Biochemist: What are the two sequences?

Structural biologist: The target is a NIPSNAP family protein from Elizabethkingia, possibly a single domain of it: MVTEIIIYKLKENTEDIYWDAFIKKSLPAMKEWGINILNFGFSIENPLIFHLIRSFKSLEDRKRTLEEFYSSDEWRMGARTDIIESIESSKTTVFED

The starting design is a 65-residue minibinder: QSEREREEEYEKYLREYDEELKEIRARGGSKEDYRKLRNKYQLYFFLNLFSSSELLELYKKYAFQ

The two are predicted to dock like this:
Amino acid sequence: MVTEIIIYKLKENTEDIYWDAFIKKSLPAMKEWGINILNFGFSIENPLIFHLIRSFKSLEDRKRTLEEFYSSDEWRMGARTDIIESIESSKTTVFED
Amino acid sequence: QSEREREEEYEKYLREYDEELKEIRARGGSKEDYRKLRNKYQLYFFLNLFSSSELLELYKKYAFQ
Repeated sequence: MVTEIIIYKLKENTEDIYWDAFIKKSLPAMKEWGINILNFGFSIENPLIFHLIRSFKSLEDRKRTLEEFYSSDEWRMGARTDIIESIESSKTTVFED
Repeated sequence: QSEREREEEYEKYLREYDEELKEIRARGGSKEDYRKLRNKYQLYFFLNLFSSSELLELYKKYAFQ
């Protein structure tokens, strides 16, 4: 099992656009694709910092699953534009459980 | 609770979220009002999709009643 932590820094004034797309489109899509989410939310100290924590069976499972998900029509025709346009920068770390 | 029932409930709470959001916008709400709205619904959406029915029902009792 591996755990992935993503930290997004959002552009000024995009937090509501991001959140709307996330809850209406990203979350349901990730659930449907079998992606296991452990936690997500905004930082209390900086409301433009958003975290997303996911788990996968292995590094290989993560790579395959994310390639399939992010290339899918459900992602590309769904949340992608609003999510990508809201993100100023991102940092990702993956570690073994 | 069946998967279909959870999906229907999820969409019901999305509509309620949208109505509360419109209300905040109409009165010219503060950043704090928006943050509180997001926090109120964040845990519900997570629990609906990724948690047990027991924990979801407990949360609904405290957050939405």

Biochemist: And the site?

Structural biologist: It spans a helical stretch of the target, including Asp16, Trp19, Asp20, Ile23, Lys24, Leu27, Pro28 and Lys31, a loop carrying Ile37, and a strand from Leu38 to Phe42. All structures and binding effects here are computed, with no experimental measurement behind them. The starting design, our current lead, has no reliable placement on the target.

Biochemist: What does tryptophan in place of Tyr10, in the binder's first helix, do?

Structural biologist: Predicted binding is reduced. Neither design docks convincingly, so there are no contacts to explain the difference, and tyrosine stays.

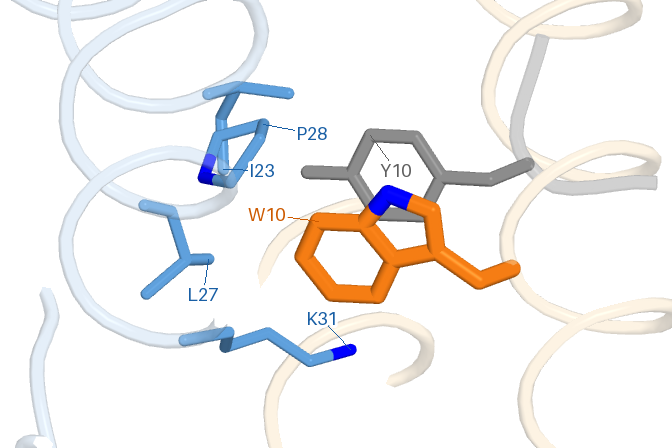
Tryptophan (orange) in place of binder Tyr10 (gray), with target residues Ile23, Leu27, Pro28 and Lys31 in blue. Each close-up shows one of several predicted models, with close polar atoms joined by dashes; some don't hold up in repeat predictions, and the text doesn't count them.

Biochemist: How about tyrosine in place of Arg38, in the second helix?

Structural biologist: That variant is predicted to bind more weakly, so we keep arginine. The mutation trades a flexible, positive side chain for a neutral ring, but with both placements uncertain, I can't tie the result to any interaction.

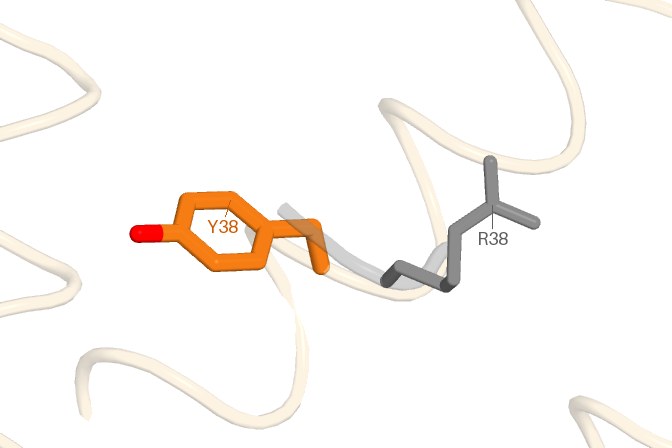
Tyrosine in place of binder Arg38, with no target residue near enough to be drawn.

Biochemist: And arginine in place of Gln42, on the same helix?

Structural biologist: Predicted binding is improved, and this becomes the current lead. The binder now adopts a well-defined position, with Arg42 lying against the target's Trp19 and Phe40 and hydrogen bonding to the Phe40 backbone. Arginine plausibly suits this spot because its long stem and flat guanidinium group can rest on aromatic rings while donating a hydrogen bond.

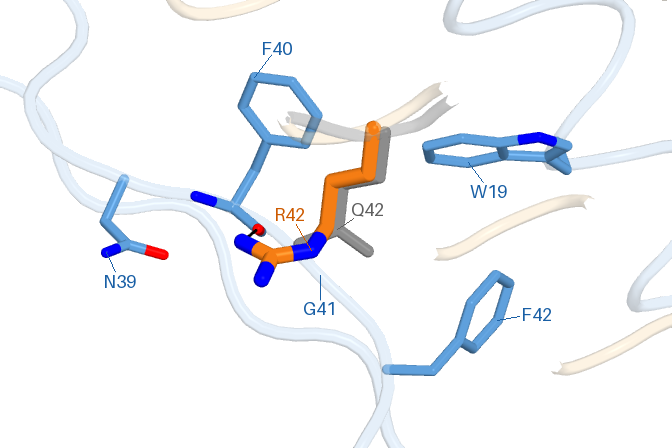
Arginine in place of binder Gln42, beside target Trp19 and Asn39 through Phe42.

Biochemist: What happens with tryptophan in place of Phe45, one turn along?

Structural biologist: Predicted binding is sharply reduced. In the current lead, Phe45 rests on the target's Ile23, a simple hydrophobic pairing. With tryptophan, the binder no longer settles into a clear position. The larger ring may not fit the space, and we retain phenylalanine.

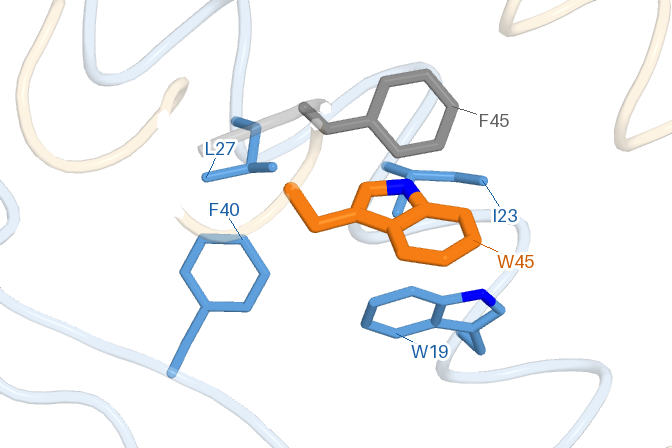
Tryptophan in place of binder Phe45, with target Trp19, Ile23, Leu27 and Phe40.

Biochemist: Asparagine in place of Leu49, also in the second helix?

Structural biologist: It is predicted to bind far more weakly, so leucine remains. Leu49 nestles against the target's Leu27 and Lys31, and its backbone hydrogen bonds to that lysine. The variant has no dependable docking. Asparagine offers the same backbone, so the likelier cause is a polar amide where a greasy side chain covered nonpolar surface.

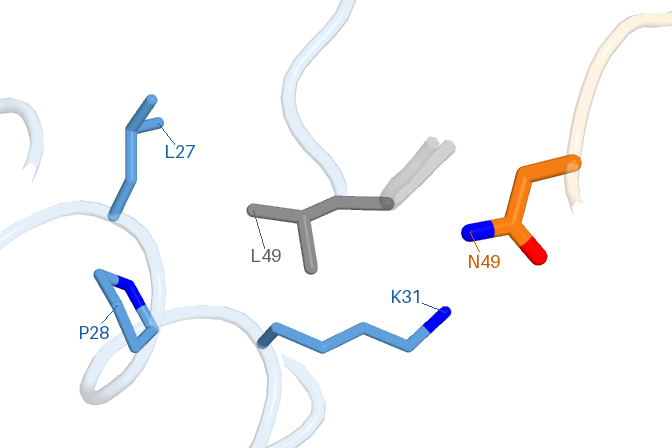
Asparagine in place of binder Leu49, near target Leu27, Pro28 and Lys31.

Biochemist: What does tryptophan in place of Tyr10 do now that Arg42 is present?

Structural biologist: Predicted binding is greatly reduced, and the current lead stands. This time we can see what tyrosine contributes: it touches the target's Pro28 and hydrogen bonds to the backbone of Ile23. Tryptophan leaves the placement uncertain. It is bulkier and holds its hydrogen-bond donor elsewhere, so it probably cannot reproduce that arrangement.

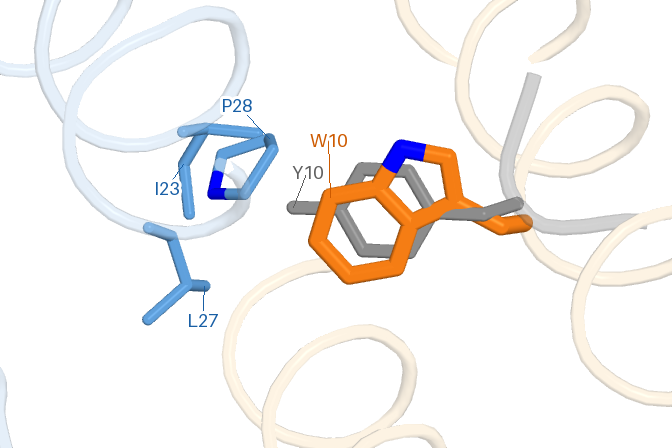
Tryptophan in place of binder Tyr10, alongside target Ile23, Leu27 and Pro28.

Biochemist: And lysine in place of Arg42?

Structural biologist: The variant is predicted to bind more weakly, and arginine stays. Where Arg42 engaged the target's Trp19 and Phe40, lysine gives no trustworthy binding geometry. Both are positive, so charge alone seems insufficient. Lysine lacks the planar end that could lie along those rings.

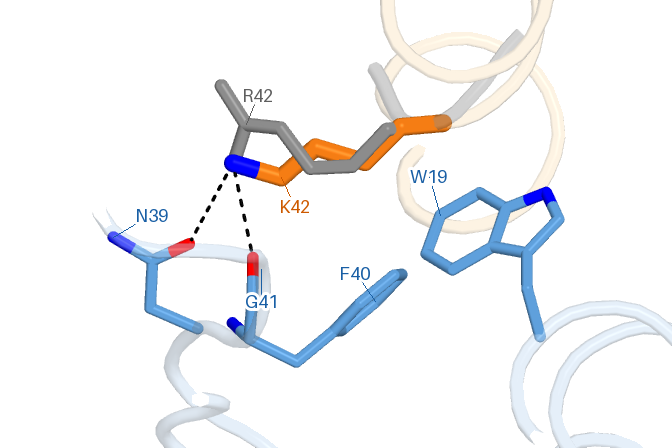
Lysine in place of binder Arg42, with target Trp19, Asn39, Phe40 and Gly41.

Biochemist: Over in the first helix, what about lysine in place of Leu21?

Structural biologist: Predicted binding is greatly improved, making this the current lead. Leucine had no lasting contact with the target, whereas Lys21 forms salt bridges with its Asp16 and Asp20. Other binder residues adjust too: Tyr17 gains a hydrogen bond to Asp20, and Arg38 gives up its salt bridge to Asp16. The gain most likely comes from putting a long, positive side chain within reach of both carboxylates, which sit one helical turn apart.

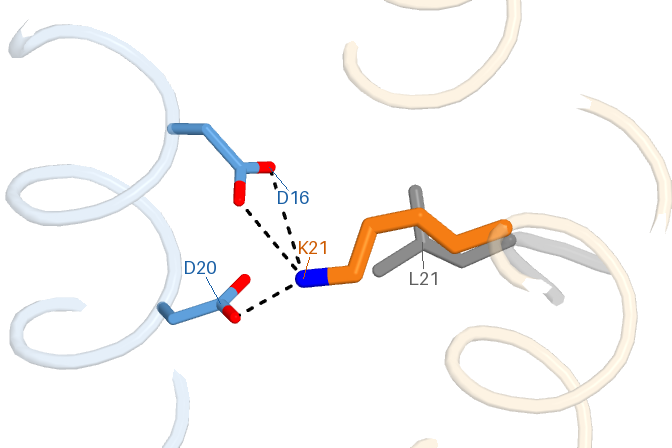
Lysine in place of binder Leu21, near target Asp16 and Asp20.

Biochemist: Leucine in place of Lys60, in the third helix?

Structural biologist: Predicted binding is essentially unchanged. Neither side chain makes a consistent contact with the target, which fits a position outside the interface. The mutation is not carried forward.

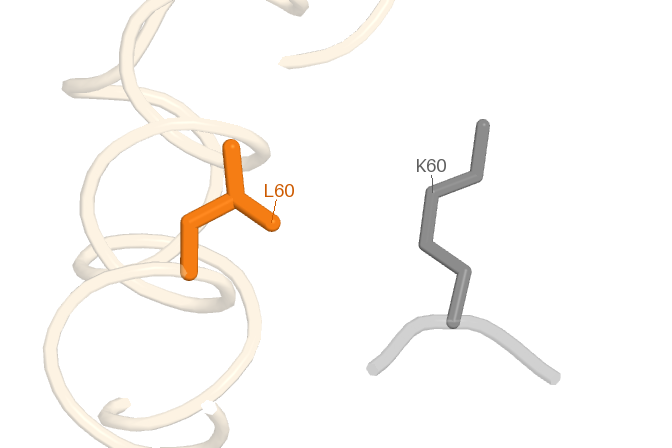
Leucine in place of binder Lys60, with no target residue in drawing range.

Biochemist: How does phenylalanine in place of Tyr10 fare?

Structural biologist: It is predicted to bind much more weakly, so we keep tyrosine. The ring still meets the target's Pro28, but the hydrogen bond to the Ile23 backbone disappears. These side chains differ only by a hydroxyl, which points to that bond as an important anchor.

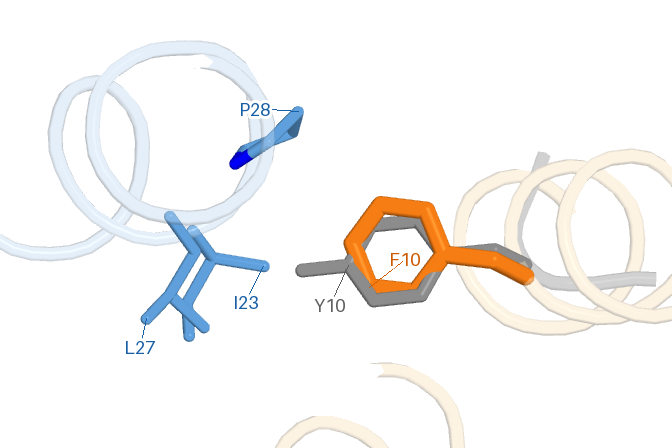
Phenylalanine in place of binder Tyr10, with target Ile23, Leu27 and Pro28.

Biochemist: And histidine in place of Phe45?

Structural biologist: Predicted binding is heavily reduced, and Phe45 stays. Phenylalanine sat against the target's Ile23, while the histidine variant cannot be placed with confidence. Histidine is smaller and more polar, and tryptophan was larger. Together they suggest that this spot needs a nonpolar ring of about phenylalanine's size.

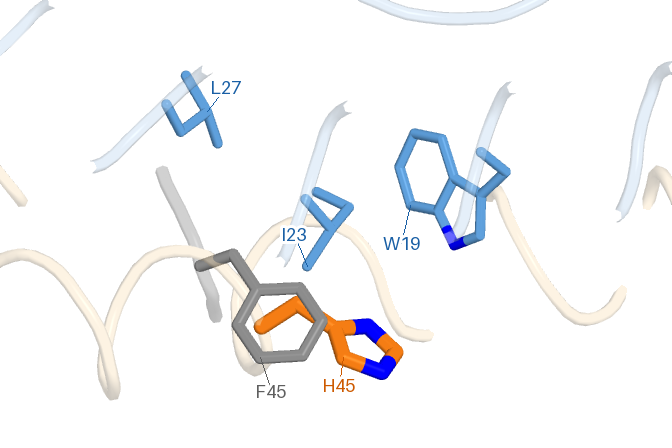
Histidine in place of binder Phe45, near target Trp19, Ile23 and Leu27.

Biochemist: What about phenylalanine in place of Leu14, in the first helix?

Structural biologist: The variant is predicted to bind far more weakly and is set aside. Leu14 fits against the target's Ile23 and Lys24, but with phenylalanine the docking becomes unreliable. Both residues are hydrophobic, so I suspect shape: a broad, rigid ring may crowd the place where the two helices meet.

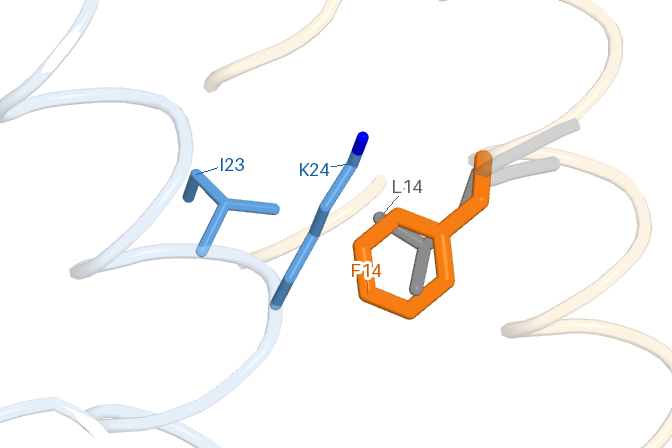
Phenylalanine in place of binder Leu14, beside target Ile23 and Lys24.

Biochemist: With Lys21 present, what does glutamine in place of Arg42 do?

Structural biologist: Predicted binding is reduced, so arginine is retained. This restores the starting residue, which now touches the target's Trp19 and Phe40 and hydrogen bonds to the Phe40 backbone, just as arginine does. The contacts therefore don't explain the difference. Arginine may combine length, a flat end and charge in a way that neither glutamine nor lysine matches.

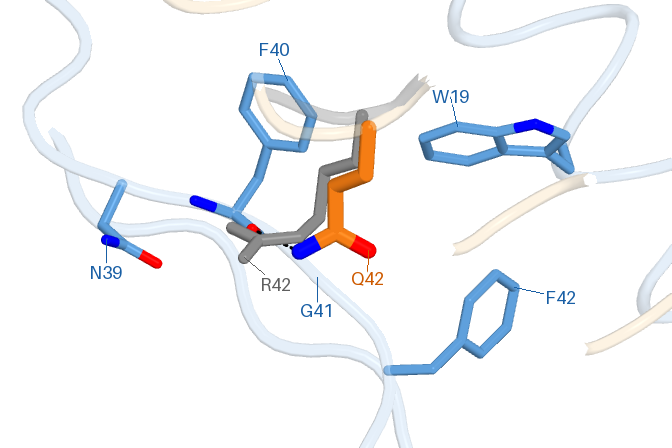
Glutamine in place of binder Arg42, with target Trp19 and Asn39 through Phe42.

Biochemist: Glycine in place of Ser51, in the loop after the second helix?

Structural biologist: This variant is predicted to bind more tightly and becomes the current lead. Neither residue is in sustained contact with the target, so the reason is not evident at the interface. Glycine allows backbone angles that serine disfavors, and it might ease the turn just after the binder's Leu49 and Phe50, but that is conjecture.

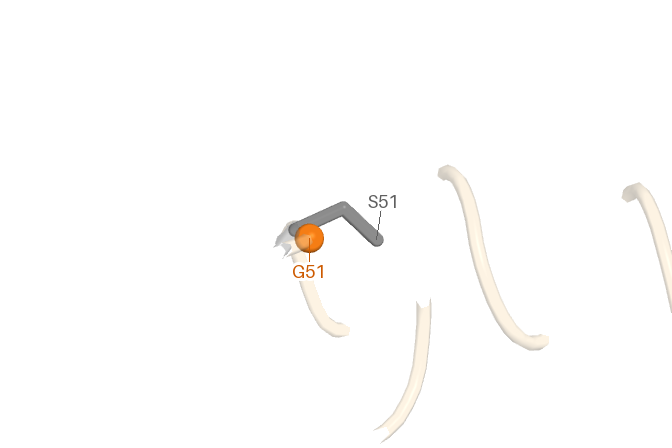
Glycine in place of binder Ser51, with no target residue close enough to show.

Biochemist: How about leucine in place of Phe46, in the second helix?

Structural biologist: Predicted binding is about the same, and we stay with phenylalanine. Phe46 lies over the target's Leu38 and Phe40. Leucine keeps both neighbors and also reaches Ile37 and Asn39, without a net benefit. This part of the target seems to accept either an aromatic or an aliphatic side chain.

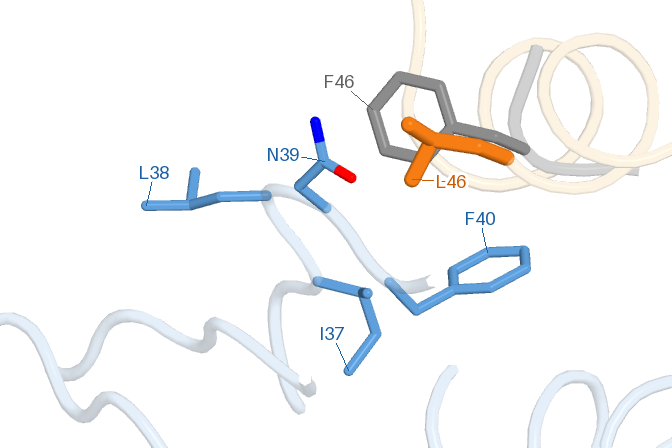
Leucine in place of binder Phe46, along target Ile37, Leu38, Asn39 and Phe40.

Biochemist: And phenylalanine in place of Tyr10, in the design carrying Gly51?

Structural biologist: Once again, predicted binding is greatly reduced, and tyrosine remains. The contact with the target's Pro28 survives, while the hydrogen bond to its Ile23 backbone is lost. Seeing this in two backgrounds strengthens the case for the hydroxyl.

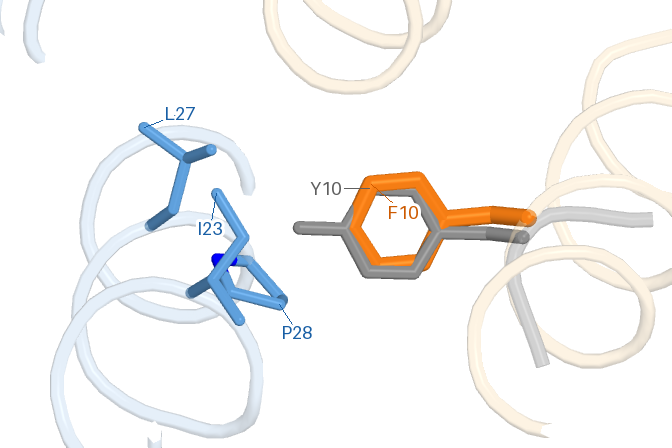
Phenylalanine in place of binder Tyr10, shown with target Ile23, Leu27 and Pro28.

Biochemist: What does phenylalanine in place of Asn48, in the second helix, do?

Structural biologist: It is predicted to bind more weakly, so asparagine stays. Neither residue engages the target in any stable way, leaving the cause unclear. The ring adds hydrophobic bulk without finding a partner across the interface.

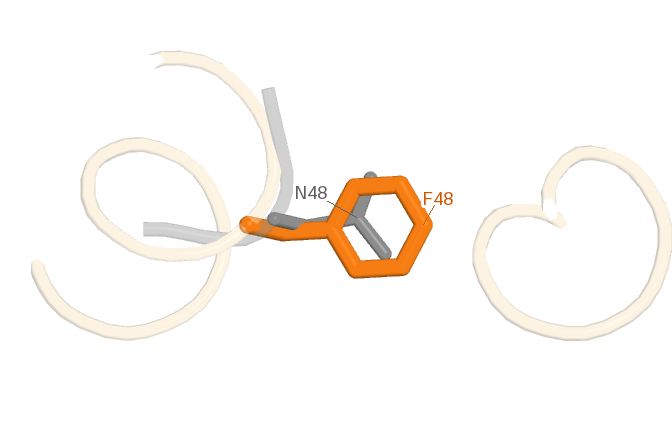
Phenylalanine in place of binder Asn48, with no target residue nearby to draw.

Biochemist: Which design comes out best overall?

Structural biologist: The one with lysine in place of Leu21, arginine in place of Gln42 and glycine in place of Ser51. It is predicted to bind far more tightly than the starting design, with a confidently modelled interface. Its sequence is: QSEREREEEYEKYLREYDEEKKEIRARGGSKEDYRKLRNKYRLYFFLNLFGSSELLELYKKYAFQ

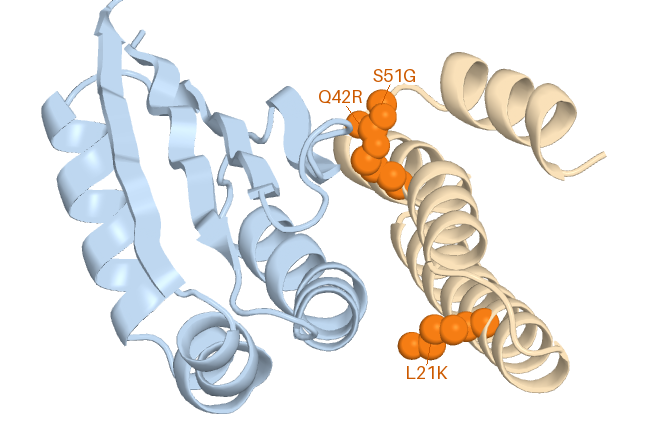
The final complex, with the target in pale blue, the binder in pale orange and the side chains that differ from the start as orange spheres.

Biochemist: So what does this target want from a binder?

Structural biologist: The predictions favor a closely fitted hydrophobic center with well-placed polar anchors. The target's Ile23 is the hub, met by the binder's Leu14, Tyr17 and Phe45, while Tyr10 bonds to its backbone and rests on Pro28. Binder Leu49 covers target Leu27 and Lys31, and Phe50 meets Lys31 and Ile37. Position 46 takes phenylalanine or leucine over the target's strand.

Around that center, they favor lysine at binder position 21 for the target's Asp16 and Asp20, and arginine at 42 for its Trp19 and Phe40. In the final model, binder Arg38 also lies against target Trp19 and Phe42, and Asp18 pairs with target Lys24, though it sits near the like-charged Asp20. Glycine is preferred in the binder's loop at 51.

The predictions argue against removing the Tyr10 hydroxyl, enlarging the side chains at 10, 14 or 45, putting polar residues at 45 or 49, swapping Arg42 for lysine or glutamine, or adding hydrophobic side chains where they don't reach the target.